# Design review: a minibinder against a DUF1934 protein

Target, a DUF1934 domain-containing protein from Paenibacillus (possibly one domain of it): MNEKRRVLIALESKQDGGAKTVQTFRGQFYPKDRSVYVRYDEDDELHGTVRTLLRWTPGELSLTRRGGVESEQTFAAGSRRPGRYRSPHLSFPLETETTELTAEQGGCGLPLTLQWSYTLHIGQQESSRFQLRLHIREDNS

Starting binder, 67 residues: ESIDISNFSPKALEKLAFVINQMMYNKGGKEALEAAAKEALSQFEDKDSEDYQALDKIIRLLLARFN

A model of the two together, with the target as the first chain:
């Protein structure tokens, strides 16, 4: 069993036609035989602390949020996967349709770069396309 | 208490999806998220319509401040 490792996480996001944003987090990386788990907290001025658990296996990425906002989303290239959004006053299903998901991983498991593109579906309506890049590297500080 | 979105118009659902994506992944700060919400609501001419008022209420709940 591999031990957990402290990591720095950079999340880049871009909507079609929009500006790129970058957020950074500190978190923990839990390697397993065929999967990776990453856990980090973000402070959201609107919703307080939200804890994210990321699970990645080749071909599939899931993000689970808990706290003032809760959500579950699964991204798999070429597929439309069910999910959910939940807050104290609002709960509804959502789906993600992912067009691509790529990964580059170092020989010791880090750095890990994940890139994916998706649209969000609520009912019969879809959003514009979002492009996300997640870069995870060892925190040696 | 959960709010039921099943009766939302296609336009209202599209704008909700836009704001949700901004909130979850493209935060740009509180000011940017509030601007996205304002833009979404600006696409409705009738502010007295049930469609506008339902969307406005949901957006307010999504943007609710923690004290």
């Amino acid at each position: 069993m591999n031990e957990k490792r402290r990591v720095l996480i950079a999340l880049e996001s871009k909507q079609d036609g929009g500006a790129k944003t970058v957020q950074t987090f500190r978190g923990q990386f839990y390697p397993k035989d065929r999967s990776v788990y990453v856990r980090y907290d973000e402070d959201d001025e609107l919703h307080g602390t939200v804890r994210t658990l990321l699970r990645w296996t080749p071909g599939e990425l899931s993000l689970t949020r808990r706290g003032g906002v809760e959500s579950e989303q699964t991204f798999a290239a070429g597929s439309r996967r069910p999910g959910r959004y939940r807050s104290p006053h609002l709960s509804f299903p959502l789906e993600t349709e992912t067009t691509e998901l790529t990964a580059e991983q170092g020989g010791c498991g880090l750095p890990l770069t994940l890139q994916w593109s998706y649209t969000l579906h609520i009912g019969q309506q879809e959003s514009s396309r979002f492009q996300l890049r997640l870069h995870i590297r060892e925190d040696n500080s | 208490e959960s709010i039921d979105i099943s009766n939302f118009s296609p336009k209202a659902l599209e704008k909700l999806a836009f704001v949700i994506n901004q909130m979850m992944y493209n935060k740009g700060g509180k000011e940017a998220l509030e601007a996205a919400a304002k833009e979404a609501l600006s696409q409705f001419e009738d502010k007295d319509s049930e469609d506008y008022q339902a969307l406005d209420k949901i957006i307010r709940l999504l943007l609710a401040r923690f004290n």

The site consists mostly of target strands. The binder's first helix lies against their aromatic and aliphatic side chains, while its N-terminus and third helix meet the target's His89 loop. All structures and binding changes here are computed, with none measured in the lab.

Each variant is compared with the parent, the best design so far. Edits always refer to the binder.

## 1. I3L+M23Y

I3L+M23Y appears inconsequential for predicted binding. Leu3 keeps isoleucine's backbone hydrogen bond to target His89, which needs no particular side chain. On helix 1, Tyr23 retains methionine's contacts with target His47 and Tyr85 and adds Leu46 and Val69, but binder Gln22 and Asn26 lose hydrogen bonds, possibly offsetting this. The parent stays.

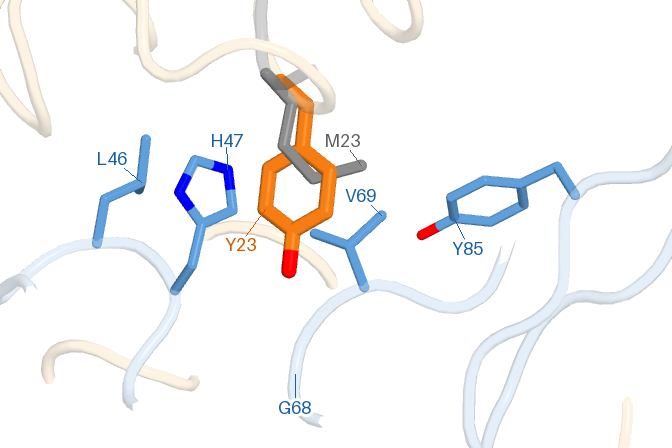
M23Y near target Leu46, His47, Val69 and Tyr85, with the old side chain gray, the new one orange and target residues blue. Dashes in these pictures mark polar contacts in a single prediction; the text follows the consensus of the predictions, so the two can differ.

## 2. M23L+K30M

Against the parent, the M23L+K30M variant ties on predicted affinity. The shorter Leu23 keeps target Tyr85 but loses His47. On helix 2, Met30 rests against target Glu45 and Leu46 just as lysine does, suggesting the charge matters little. Neither edit is kept.

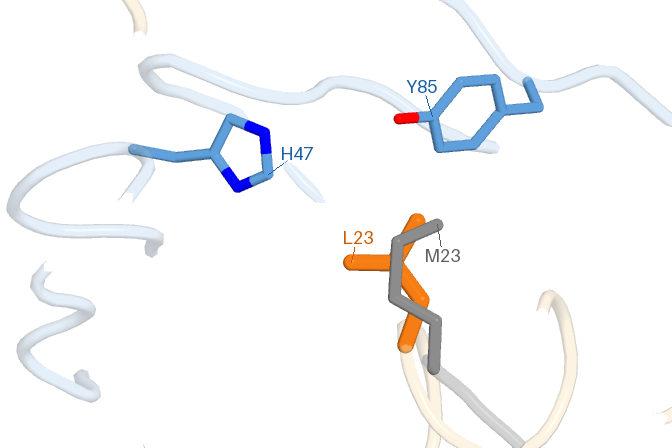
M23L beside target His47 and Tyr85.

## 3. N21H+K27P

Predicted binding after N21H+K27P is tentatively improved. On helix 1, His21 keeps asparagine's hydrogen bond to target Tyr118, trades the one to Ser127 for Ser13, and packs against Tyr118, Phe130 and Leu132. A small ring that both packs and hydrogen-bonds plausibly suits this mixed surface. In the following loop, Pro27 gives up lysine's salt bridges to target Glu42 and Asp44 and lies along target residues 21 to 23. Both edits carry forward, their shares unresolved.

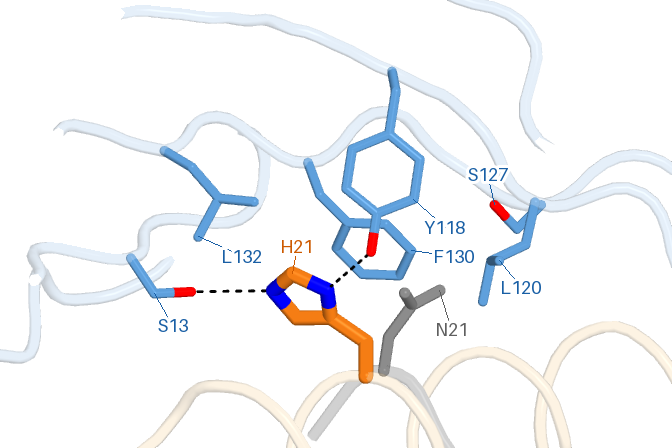
N21H among target Ser13, Tyr118, Phe130 and Leu132.

## 4. L13M+A64G

With L13M+A64G, the binder likely ranks alongside the parent in predicted binding. Met13 adds target Ile122 to leucine's contact with Gln125, while Gly64 on helix 3 loses only a glancing touch on target His89. These small changes leave the parent in place.

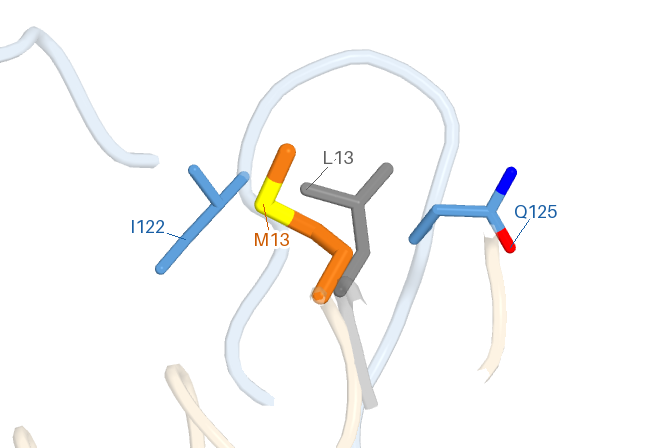
L13M near target Ile122 and Gln125.

## 5. A17V

A17V appears detrimental to predicted binding. Ala17 on helix 1 sits against target Leu120 and Ser127. Valine keeps Leu120 and swaps Ser127 for Ile122, but binder Ile5 and Leu16 both lose Ile122. The branched side chain may crowd its neighbors off, and valine also favors helices less. Alanine stays.

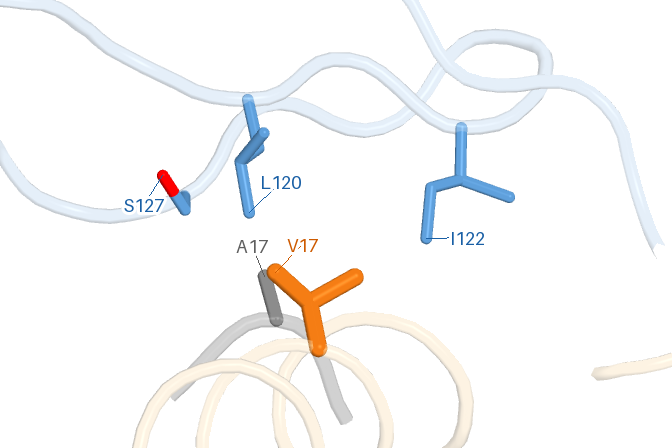
A17V beside target Leu120, Ile122 and Ser127.

## 6. H21Y+N67D

Against the parent, the H21Y+N67D variant loses on predicted affinity. Its placement on the target is too uncertain to read contacts from. Since the terminal Asn67 has no stable contact in the parent, replacing the well-connected His21 with a larger ring is the likelier cause, though unproven. Both edits are dropped.

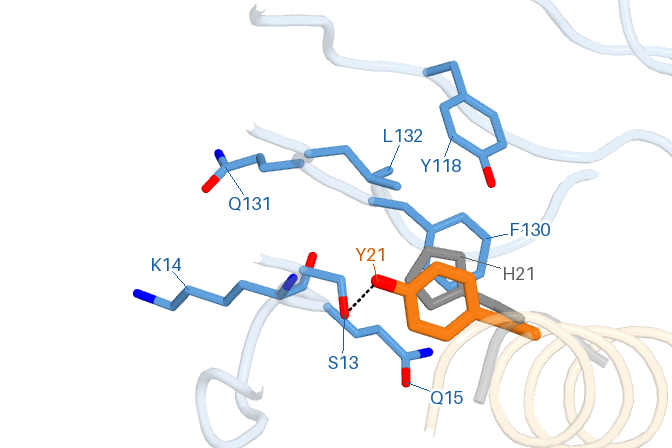
H21Y near target Ser13, Tyr118, Phe130 and Leu132.

## 7. L63W

Predicted binding after L63W is tentatively unchanged. Binder Leu63 on helix 3 only grazes target Leu46, and tryptophan finds no lasting partner. The extra hydrophobic surface seems to go unused, and the parent stays.

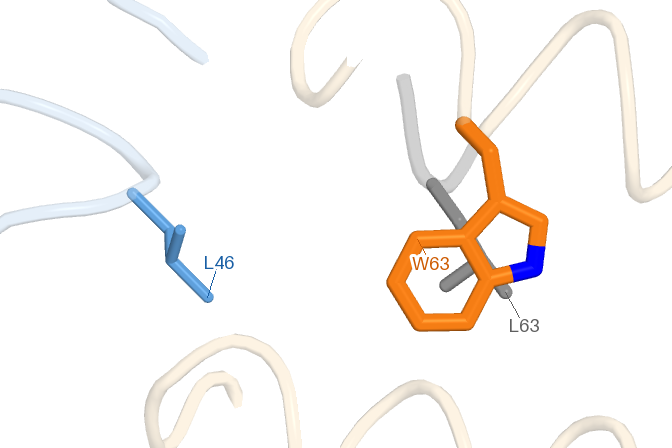
L63W near target Leu46.

## 8. S2M

With S2M, the binder likely ranks above the parent in predicted binding. Serine just brushes target Ser91, whereas methionine packs against His89, Leu90 and Ser91. The backbones of binder Glu1 and Ile3 also gain hydrogen bonds to target His89. The long, flexible side chain probably anchors the N-terminus, outweighing a few contacts lost nearby. This variant becomes the parent.

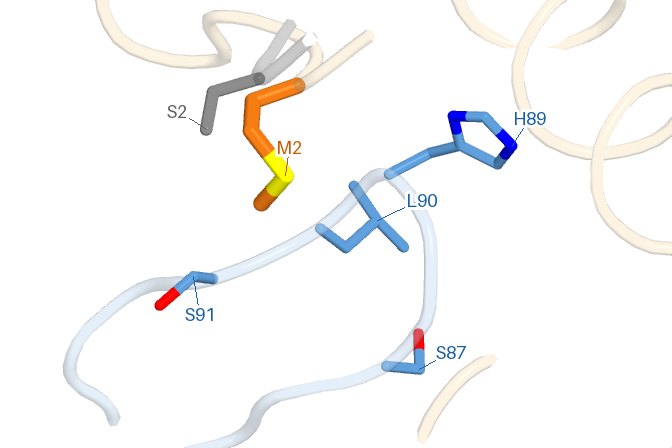
S2M beside target His89, Leu90 and Ser91, with the old binder laid onto the new pose.

## 9. N26S+G28Q

N26S+G28Q appears inconsequential for predicted binding. In the loop after helix 1, Ser26 hydrogen-bonds to target Thr21, where asparagine only packs. Gln28 rests on target Asp44, which glycine scarcely reaches. The added contacts bring no evident net gain, and neither edit is kept.

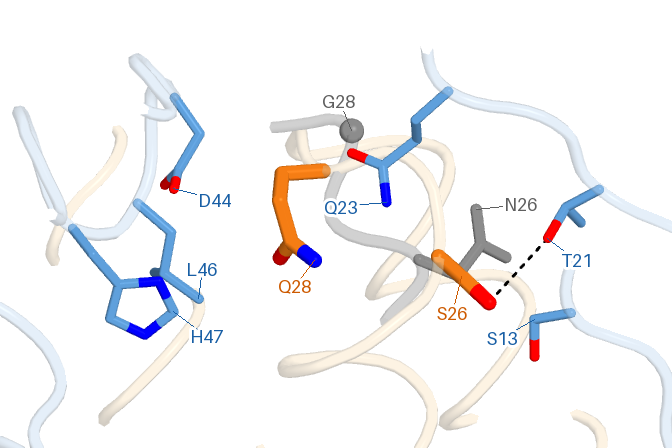
N26S+G28Q near target Thr21, Gln23 and Asp44.

## 10. H21Y+L61V

Against the parent, the H21Y+L61V variant loses heavily on predicted affinity. Val61 on helix 3 keeps leucine's contact with target His89. Tyr21 still bonds to target Ser13, touches Phe130 and reaches the Lys14 backbone, but loses Tyr118 and Leu132. Both tyrosine variants fare worse, suggesting this ring fits poorly where histidine sits. The parent stays.

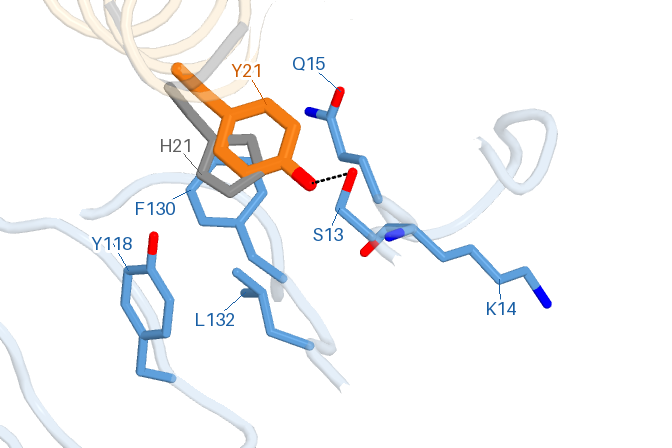
H21Y among target Ser13, Lys14, Tyr118 and Phe130.

## 11. L13K+M23D

Predicted binding after L13K+M23D is tentatively improved. Lys13 packs against target Gln125 as leucine does. Asp23 exchanges methionine's contact with target His47 for a hydrogen bond to Tyr85, and binder Met24 gains target Leu94. A carboxylate is a good acceptor for a tyrosine hydroxyl, which may explain what the earlier tyrosine and leucine at position 23 lacked, although Lys13 could contribute too. Both edits carry forward.

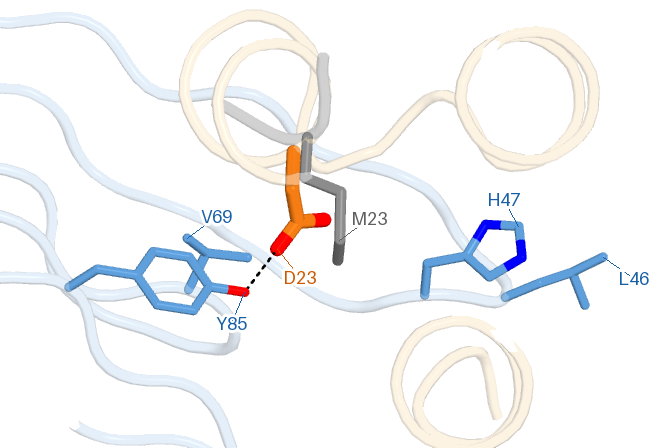
M23D near target His47 and Tyr85.

## 12. E14Q+G28Q

With E14Q+G28Q, the binder likely ranks above the parent in predicted binding. Position 14 skims the target loop around Glu126 either way, but losing its charge may ease repulsion there. Unlike glycine, Gln28 hydrogen-bonds to the backbones of target Glu42 and Gly48 and packs against Glu42 and Asp44. G28Q ties when paired with N26S in variant 9, so any benefit probably depends on context. Both edits carry forward.

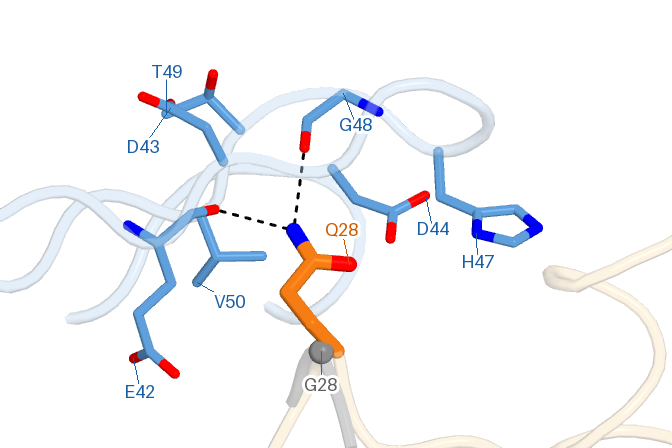
G28Q among target Glu42, Asp44 and Gly48.

## 13. F18L+Y25F

F18L+Y25F appears beneficial to predicted binding. On helix 1, position 18 moves from target Gln15 to the hydrophobic Phe130. Phe25 loses tyrosine's hydrogen bond to target Gln73, keeps its packing against target Leu63, Arg65, Gln73 and Leu132, and adds Trp116 and Tyr118. This largely nonpolar pocket may prefer a ring without a hydroxyl, though Leu18 may share the credit. Both edits carry forward.

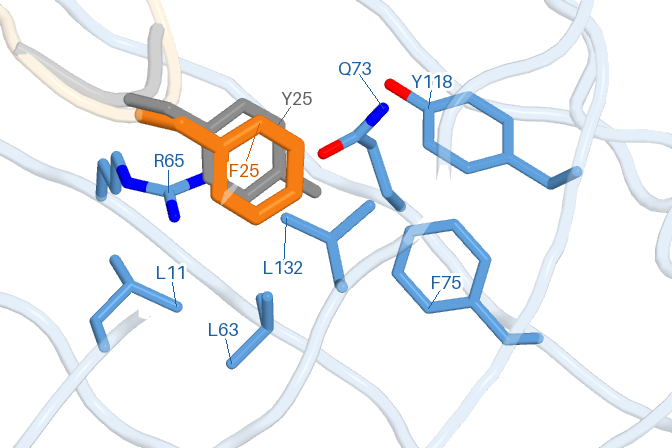
Y25F among target Leu63, Arg65, Gln73, Tyr118 and Leu132.

## 14. M24F+L62S

Against the parent, the M24F+L62S variant loses heavily on predicted affinity. Phe24 keeps target Ser71 and Gln73 but loses methionine's reach to Tyr85, Leu94 and Leu120, perhaps because a rigid ring cannot bend between them. Ser62 gives up leucine's light target contacts and might also destabilize helix 3. Neither edit is kept.

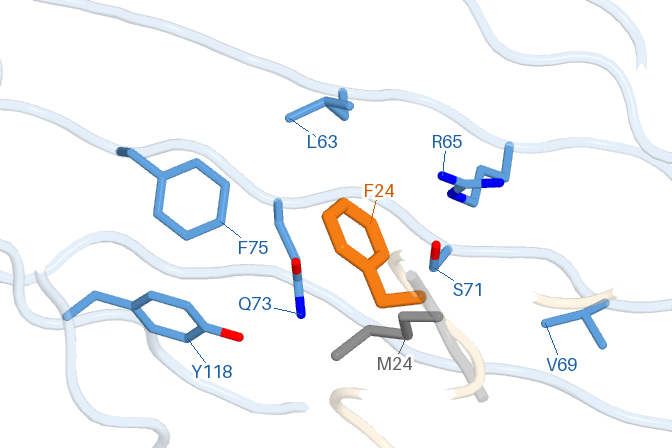
M24F near target Arg65, Ser71 and Gln73.

## 15. F25Q+I58Y

Predicted binding after F25Q+I58Y is tentatively reduced. Gln25 touches only target Leu11, forfeiting phenylalanine's pocket contacts and its backbone hydrogen bond to target Gln23. On helix 3, Tyr58 meets target Leu90 as isoleucine does, so the poorly filled pocket is the likelier cause. The parent stays.

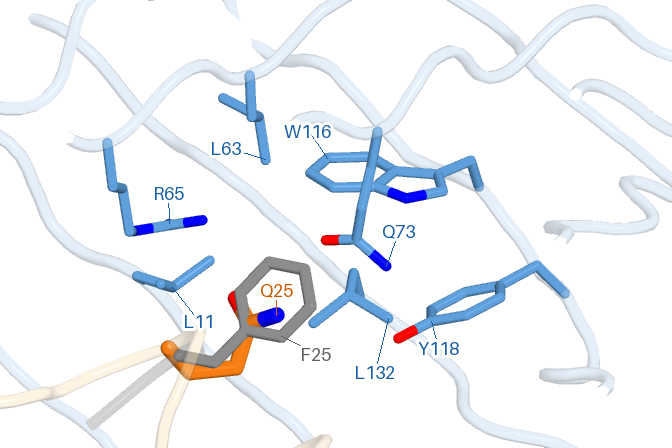
F25Q among target Leu11, Leu63, Trp116, Tyr118 and Leu132.

## 16. H21L+D23M

With H21L+D23M, the binder likely ranks far below the parent in predicted binding. Leu21 packs against target Tyr118, Leu120 and Phe130 but cannot make histidine's hydrogen bonds. Met23 leaves target Tyr85 for Leu46 and His47, and the binder shifts on the target. These polar links may hold helix 1 in register, though their separate effects are unknown. Both edits are dropped.

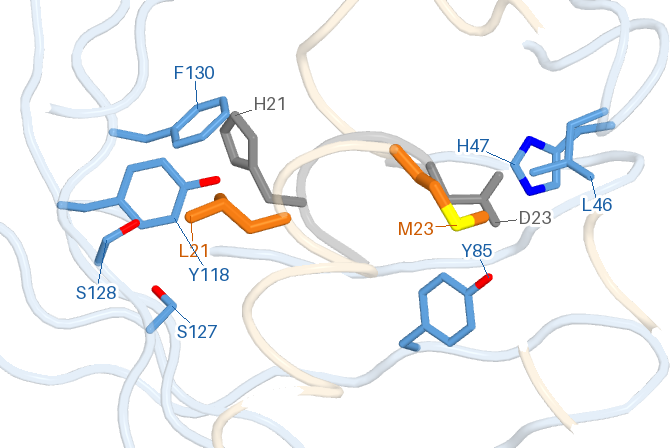
H21L+D23M near target Leu46, His47, Tyr85, Tyr118 and Phe130.

## 17. F25T+R65S

F25T+R65S appears detrimental to predicted binding. Threonine seems too short for the pocket: phenylalanine's packing disappears, and Thr25 makes only a backbone hydrogen bond to target Arg65. Binder Gln28 loses its hydrogen bonds too. Binder Ser65 preserves arginine's backbone bond to target His47, which points to position 25 as the cause. The parent stays.

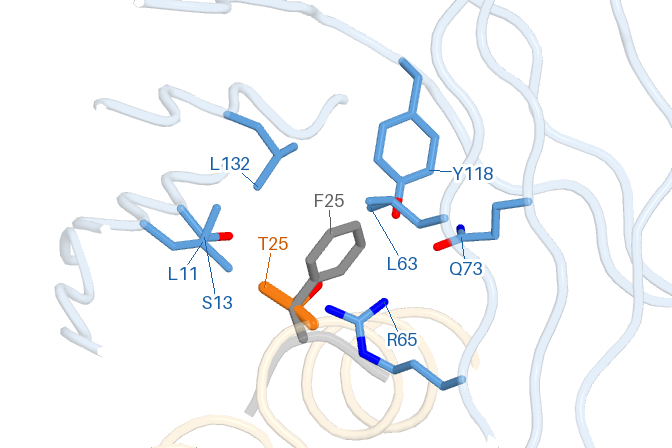
F25T near target Leu63, Arg65, Tyr118 and Leu132.

## 18. H21R+F25M

Against the parent, the H21R+F25M variant loses on predicted affinity. Arg21 keeps target Ser13 and Phe130 but loses Tyr118 and Leu132. Met25 retains only target Leu132, suggesting that hydrophobicity without a ring's shape is insufficient here. Either edit could be responsible, and neither is kept.

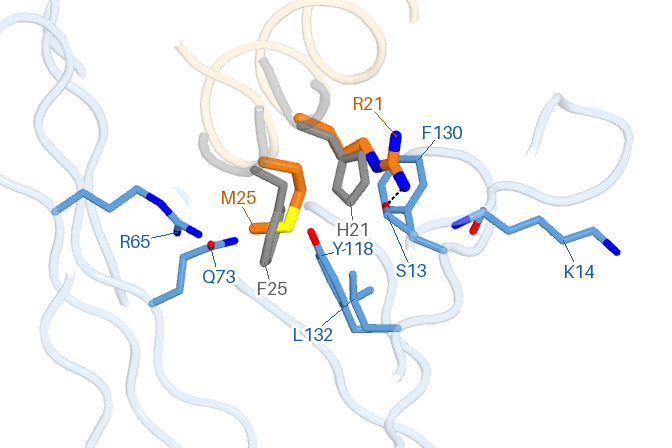
H21R+F25M among target Ser13, Tyr118, Phe130 and Leu132.

## What the target wants

The best design is variant 13, which carries S2M+L13K+E14Q+F18L+N21H+M23D+Y25F+K27P+G28Q. Its predicted binding is far better than the starting binder's, and its interface is modelled with confidence.

Final sequence: EMIDISNFSPKAKQKLALVIHQDMFNPQGKEALEAAAKEALSQFEDKDSEDYQALDKIIRLLLARFN

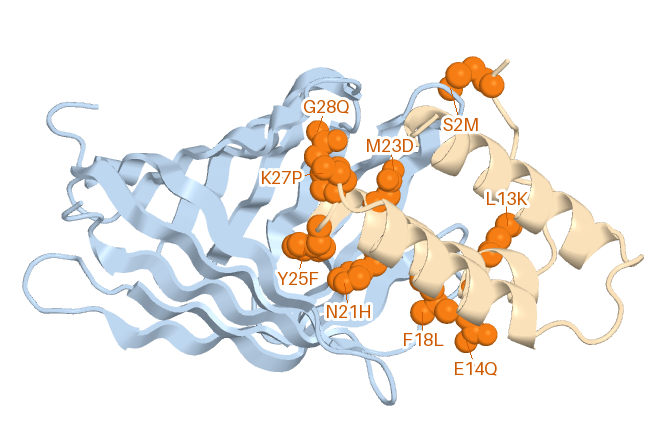
The final complex, with the target pale blue, the binder pale orange and side chains that differ from the start as orange spheres.

The predictions favor an interface carried by the end of binder helix 1. Position 21 suits histidine, which bridges target Ser13 and Tyr118 while packing against Phe130 and Leu132. Position 25 suits phenylalanine, filling the pocket around target Leu63, Trp116, Tyr118 and Leu132. Between them, the favored design has an acceptor at 23 for target Tyr85 and a flexible methionine at 24 reaching target Leu94 and Leu120.

Around this core, the predictions favor methionine at binder position 2 against the target's His89 loop and a small residue at 17. Lys13, Gln14, Leu18, Pro27 and Gln28 also belong to improved binders, but each arrives with another edit, so their individual value is uncertain.

The predictions argue against valine at 17 and, on evidence from paired edits, against tyrosine, leucine or arginine at 21, phenylalanine at 24, and glutamine, threonine or methionine at 25. Extra bulk at the peripheral position 63 brings no predicted gain.